# Mutating a nanobody against phage protein Gp37/Gp68

The target was phage protein Gp37/Gp68 from *Dyadobacter koreensis*.

Target sequence: MIVCEPLLERIDLSPYLGDWVESVTVGGESGDEARLCNYNWVLDIRRQCIEADVPFRFKQTGANFVKDGRQYQIKRAIQHAQARKASINTEKRGID

Starting nanobody, numbered sequentially along the chain: EVQLVESGGGLVQAGGSLRLSCVASGISVSTGNLAWYRQPPGNERDWVATILRSQIVYADSVKGRFTVSRDNAKNTLYLQMNSLEPEDTATYYCWDNRNNIWGQGTLVTVSS

Structure prediction before any mutation:
Amino acid sequence: MIVCEPLLERIDLSPYLGDWVESVTVGGESGDEARLCNYNWVLDIRRQCIEADVPFRFKQTGANFVKDGRQYQIKRAIQHAQARKASINTEKRGID
Amino acid sequence: EVQLVESGGGLVQAGGSLRLSCVASGISVSTGNLAWYRQPPGNERDWVATILRSQIVYADSVKGRFTVSRDNAKNTLYLQMNSLEPEDTATYYCWDNRNNIWGQGTLVTVSS
């Protein structure tokens, strides 16, 4: 399992993705001085995971989050719920 | 009381450069959660860049062309805009996320 938490920049995981990788989990930084997470970085990792046939999880947004041209302050209590609302998680490699 | 005052806008030819300033009072630019936004004519405000204590993040559309910096002694945030395109035409705003305070904006017009 690969964990990108806190995700603080765009990352190329493709050299590390293969059949041995169970899943990838990403999330932002929580707390009062949280650094920024950008939804586009999350989606780029998701795309890499899909191309490598590795399950992807968006765990939580973090406290400072940019999506669709806007910056949001997201309270800790809802950071996981907001990530789930995006509905971008992927399943394990499927049934043939 | 938090106040932000932008300046440095103007008319520039495509390919040109401008530097915008945002003078802050009531907060410190060195520790603030500050951003640049822009509002193209007839459109909504759109995020450009954010500066935090130890992080600067740019929108993909401006990355590599725009640079944010600060002068802590003057409590001023800068936006250096290079390789300007007509699509960069907008009113540019400084924003304090923590207090939800906006400046009055400075107009940048990029002509072809």

All structures and binding effects described here were computed rather than measured, and experiments might show otherwise.

## T50->Y and W95->I

In the starting nanobody, the first baseline, T50 of CDR2 lay against the target's L36 and Q71 and hydrogen-bonded to the latter. W95 of CDR3 also rested on Q71. With tyrosine and isoleucine in their places, computed binding went down sharply, and the baseline was kept. The mutant could not be placed reliably on the target. Tyrosine may have crowded the site, or isoleucine may have covered Q71 too poorly.

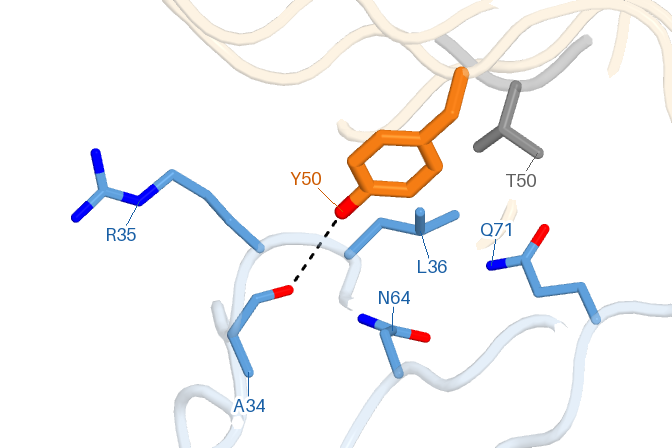
T50->Y near target L36 and Q71, with the old side chain in gray, the new one in orange and target residues in blue. These views use one predicted model apiece and draw its polar contacts as dashes; the text goes by what most predictions agree on, which may be fewer bonds.

## L52->I and S54->D

Both CDR2 positions faced the target's R35, which L52 leaned on and S54 only grazed. Computed binding went up, and this mutant became the baseline. I52 reached target L36 and N64 as well as R35, while D54 formed a salt bridge with R35. The binder's R53 also settled against that arginine despite their shared charge. The added charge pairing and the fit of the β-branched isoleucine could each have contributed.

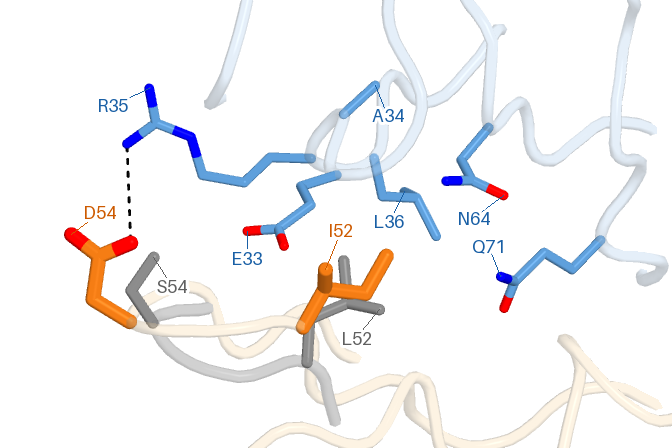
L52->I and S54->D beside target R35, L36 and N64.

## R53->L and Q55->K

Besides touching target R35, the binder's R53 hydrogen-bonded to the backbone of target E33. Q55, in the same loop, bonded to the backbone of target L8 and L36 and lay against R35 and L36. The double mutation sent computed binding far down and was discarded. No dependable pose emerged, but leucine cannot make a side-chain hydrogen bond, and lysine was probably a poor substitute for a neutral amide so near R35.

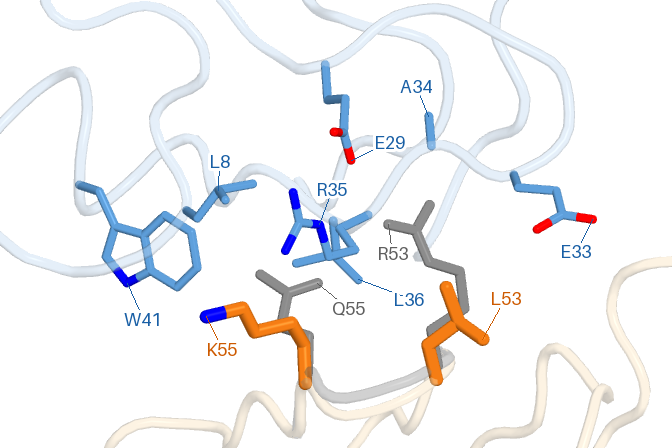
R53->L and Q55->K laid onto the baseline pose, near target L8, E33, R35 and L36.

## R53->E and N97->A

This mutant reversed the charge of R53, next to target E33 and R35, and trimmed N97 of CDR3, which hydrogen-bonded to target N64 and touched Q73. Computed binding went down, so the baseline stood. The nanobody adopted a different pose, in which E53 formed a salt bridge with target R10 and a hydrogen bond with W41, and A97 met target L36. The glutamate thus did not pair with R35, and the new contacts apparently failed to make up for the old arrangement.

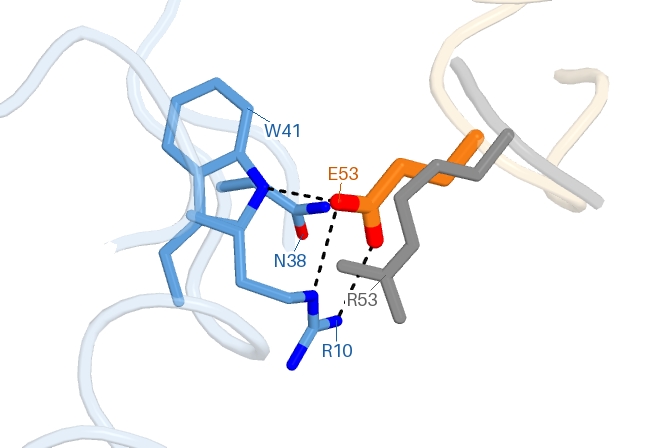
R53->E near target R10, N38 and W41, with the baseline binder laid onto the mutant's pose.

## R53->K and N97->Q

The same residues, R53 beside target E33 and R35 and N97 beside target N64 and Q73, were next exchanged for close chemical relatives. The result was a rise in computed binding and a new baseline. K53 stayed against R35, though without the bond to the E33 backbone. Q97 hydrogen-bonded to Q73, and the binder's framework residue W47 gained contact with target L36. Lysine may have fitted more easily beside R35, or the longer amide may have reached a partner with less strain.

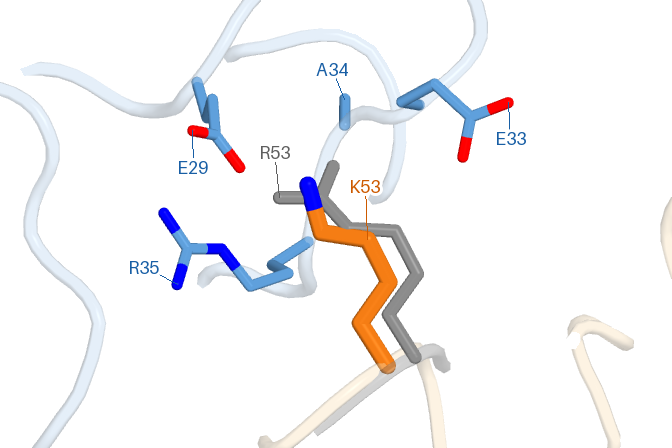
R53->K among target E29, E33, A34 and R35.

## K53->Y and Q55->W

Aromatic rings replaced K53, which rested on target R35, and Q55, which bonded to the target backbone at L8 and L36. Computed binding fell steeply, and neither mutation was kept. With no trustworthy pose the cause remained uncertain, although tryptophan was unlikely to reproduce the bonds of glutamine in the same space.

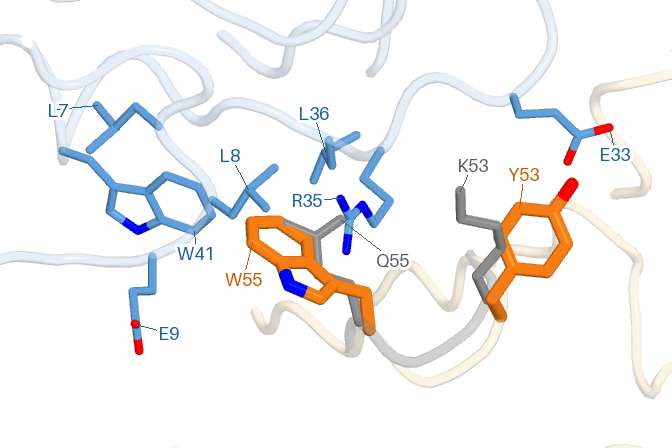
K53->Y and Q55->W overlaid on the baseline pose, with target L8, E33, R35 and L36.

## I52->T and D54->Y

In the baseline, I52 contacted the target's R35 and N64, and D54 paired with R35. Replacing them drove computed binding far down, leaving the baseline in place. The complex could not be modelled with confidence. Threonine offered less nonpolar surface and tyrosine no negative charge, so both changes may have loosened the hold on R35.

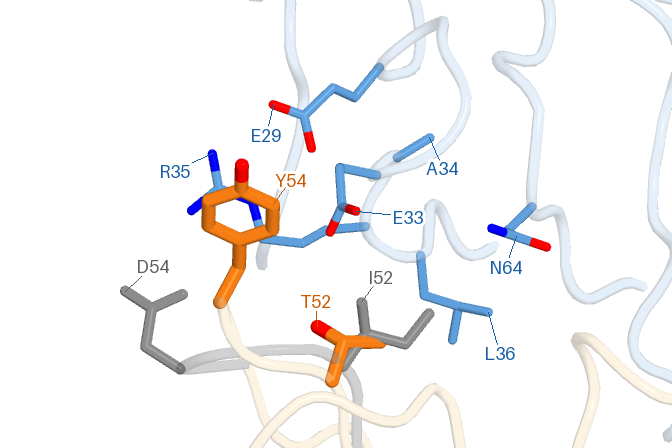
I52->T and D54->Y set on the baseline pose, near target R35 and N64.

## N33->Q and T50->V

N33 of CDR1, initially bonded to target Q71, by now only brushed the target's D32 and N64. The binder's T50 still touched target L36 and bonded to Q71. A large drop in computed binding followed, and the mutant was set aside without a reliable pose. Valine resembles threonine in shape but lacks its hydroxyl, which suggested that the Q71 bond mattered, although the longer side chain at 33 could also have been responsible.

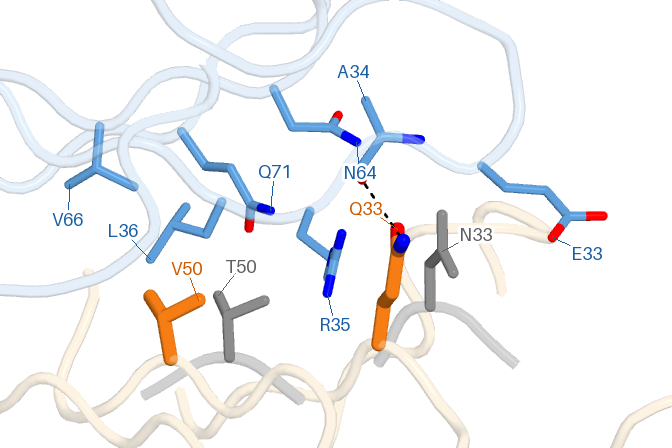
N33->Q and T50->V with target L36, N64 and Q71.

## D54->V and R98->I

Both residues formed salt bridges, D54 with target R35 and R98 of CDR3 with target E33. When they were made hydrophobic, computed binding went down greatly, and the baseline was retained. Neither new side chain kept a lasting contact with the target. The binder's K53 left R35 to pair with E33, and its W47 lost target L36. Added contacts from T50 to target Q71 and from Q97 to target N64 apparently could not offset the lost charge pairs.

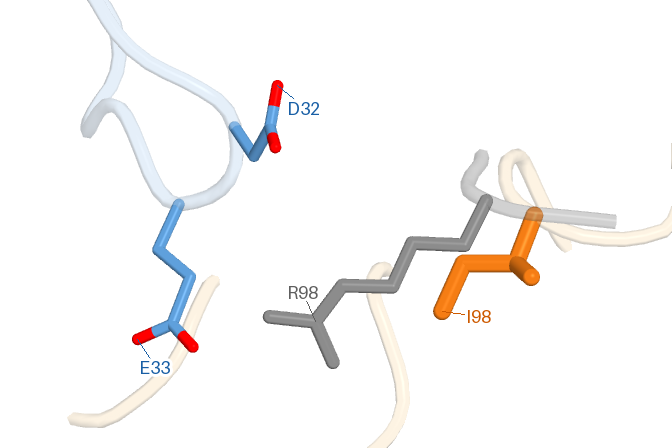
R98->I beside target D32 and E33.

## T50->L and Q97->D

Here the mutations fell on T50, which touched target L36 and hydrogen-bonded to Q71, and on Q97, which bonded to target Q73. Computed binding ended far below the baseline, and the pair was dropped. No pose was well supported. Leucine lacked the hydroxyl for Q71, and the shorter, charged aspartate may have suited Q73 poorly.

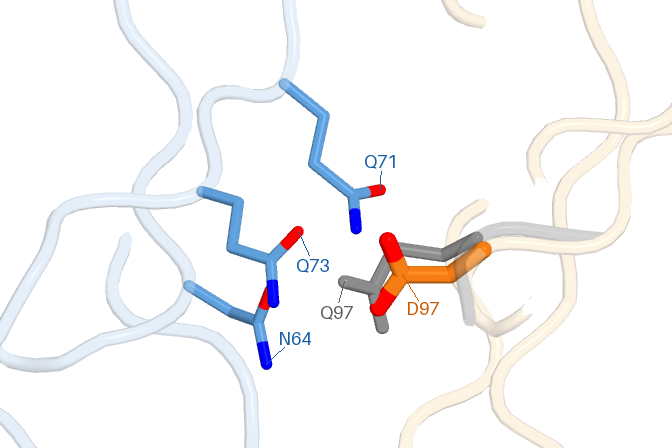
Q97->D laid onto the baseline pose, near target N64, Q71 and Q73.

## I52->L and K53->R

These mutations restored the starting residues at I52, which touched target R35 and N64, and at K53, which lay against R35. Computed binding went down steeply, so isoleucine and lysine stayed. L52 kept R35 but lost N64, R53 made the same contacts as lysine, and the binder's Q97 gained a bond to target Q71. Such modest differences did not readily explain the size of the loss.

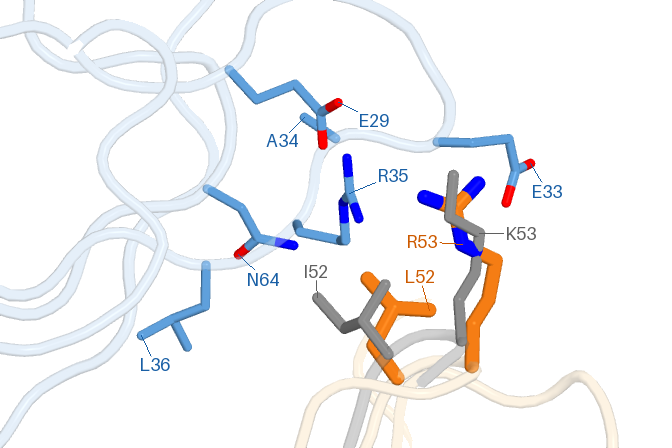
I52->L and K53->R near target E33, R35 and N64.

## G32->S and V57->A

G32 of CDR1 had no persistent contact with the target, whereas V57 of CDR2 sat against the target's L36 and W41. With serine and alanine, computed binding went up, and both were carried into the baseline. S32 likewise found no stable partner, A57 touched only W41, and the binder's Q97 gained a hydrogen bond to target N64. The smaller alanine may have let the surfaces settle together, or serine may have steadied CDR1.

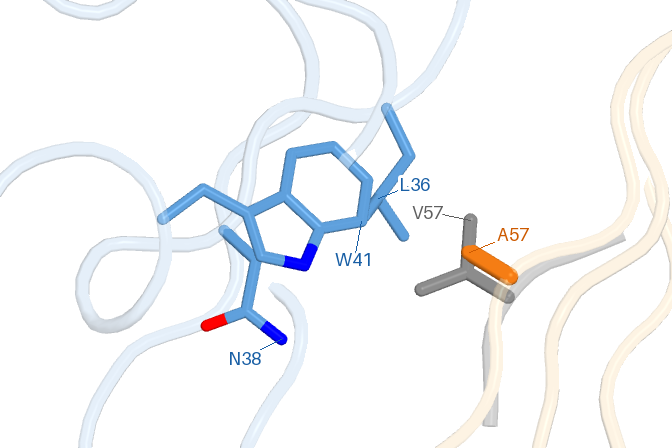
V57->A with target L36, N38 and W41.

## T50->Y and Q55->M

T50 and Q55 both touched target L36, with T50 bonding to target Q71 and Q55 to the target backbone. This pair of mutations lowered computed binding sharply and was not adopted. The mutant's position on the target was unresolved. Methionine approximates glutamine in length but lacks its amide, and tyrosine may again have been too large.

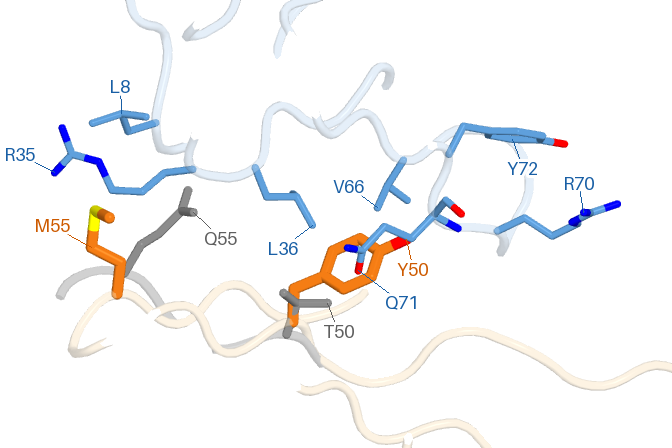
T50->Y and Q55->M overlaid on the baseline pose, with target L8, L36 and Q71.

## T50->R and Y58->E

Charges were introduced at T50, the partner of target L36 and Q71, and at Y58, which only skimmed target N38. Computed binding dropped far below that of the baseline, which was kept. No convincing pose was found. A long, positive arginine plausibly fitted badly into threonine's space, although the glutamate's effect could not be separated out.

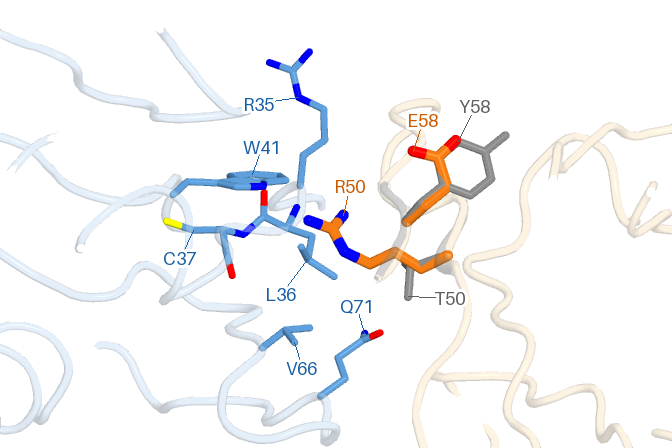
T50->R and Y58->E set on the baseline pose, near target L36, W41 and Q71.

## I52->V and K53->L

I52 lay on the target's R35 and N64. In this baseline, K53 touched target E33 and R35 and hydrogen-bonded to the E33 backbone. Down went computed binding, by a wide margin, and the mutant was discarded. It could not be positioned reliably, but valine may have underfilled the site while leucine gave up the polar contact with E33.

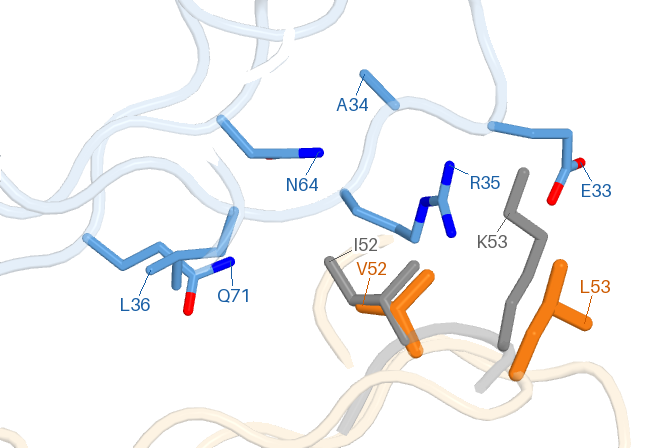
I52->V and K53->L laid onto the baseline pose, with target E33, R35 and N64.

## I52->Y and Y58->Q

This mutant enlarged I52, against target R35 and N64, and replaced Y58, at the fringe of target N38. The baseline remained, as computed binding went down markedly. Y52 kept R35 and hydrogen-bonded to target E33, while Q58 had no stable contact. Elsewhere, the binder's Y37 and T50 lost their hydrogen bonds to target Q71, and its W47 no longer rested on target G69. New contacts, including binder N33 to target A34 and binder E44 to target R70, suggested that the interface had shifted, perhaps to accommodate the ring.

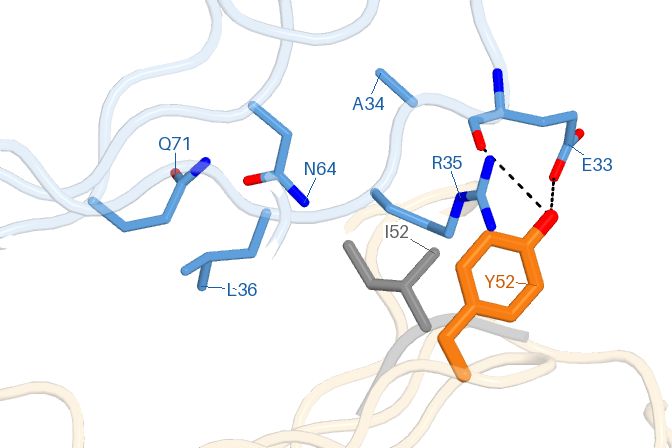
I52->Y among target E33, R35, N64 and Q71.

## T50->P and Q55->S

The mutations again involved the hydrogen-bonding residues T50, facing target Q71, and Q55, facing the backbone of target L8 and L36. Computed binding fell a long way, and the baseline was unchanged. No credible pose was obtained. Proline may have distorted the strand as well as removing the hydroxyl, and serine was probably too short to stand in for glutamine.

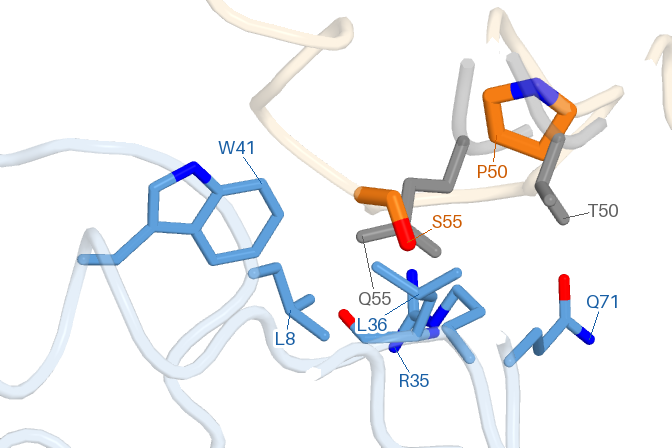
T50->P and Q55->S overlaid on the baseline pose, near target L8, L36 and Q71.

## G32->S, L52->I, R53->K, S54->D, V57->A and N97->Q together

The best design combined these six mutations. Its computed binding was far above that of the starting nanobody, and its interface was predicted with confidence.

Final sequence: EVQLVESGGGLVQAGGSLRLSCVASGISVSTSNLAWYRQPPGNERDWVATIIKDQIAYADSVKGRFTVSRDNAKNTLYLQMNSLEPEDTATYYCWDQRNNIWGQGTLVTVSS

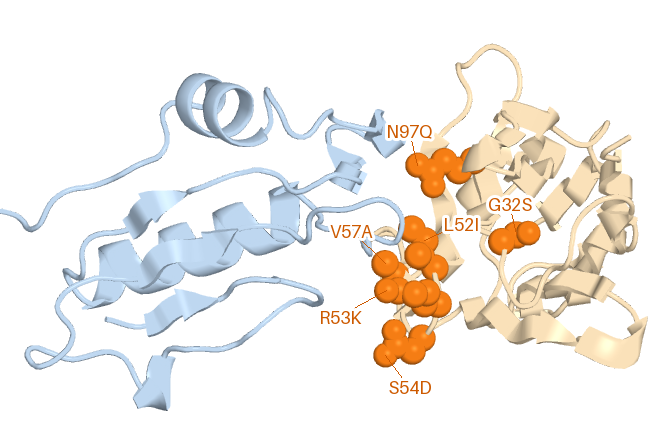
The whole final complex, with the target in pale blue, the binder in pale orange and side chains that differ from the start as orange spheres.

The predictions favored a binder whose CDR2 fitted closely around the target's R35 and L36. The preferred residues were isoleucine at 52 against target R35 and N64, lysine at 53 reaching target E33, and aspartate at 54 to pair with R35. Flanking these were a small hydroxyl-bearing residue at 50 for target Q71, a glutamine amide at 55 for the backbone of target L8 and L36, and a small side chain at 57 against target W41.

In CDR3, the favored design placed W95 on target Q71, the Q97 amide on target N64 and the positive R98 against target E33. Its framework contacts were never tested by mutation: Y37 bonded to the backbone of target Q71, W47 covered target L36, V66 and G69, and D60 engaged target R10 and N40.

The predictions disfavored every mutant that replaced T50 or Q55, removed the charge of D54, exchanged I52 even for leucine or valine, or put an uncharged or acidic residue at 53. Because the mutations always came in pairs, these preferences applied most securely in combination, and the contribution of any single residue remained an inference.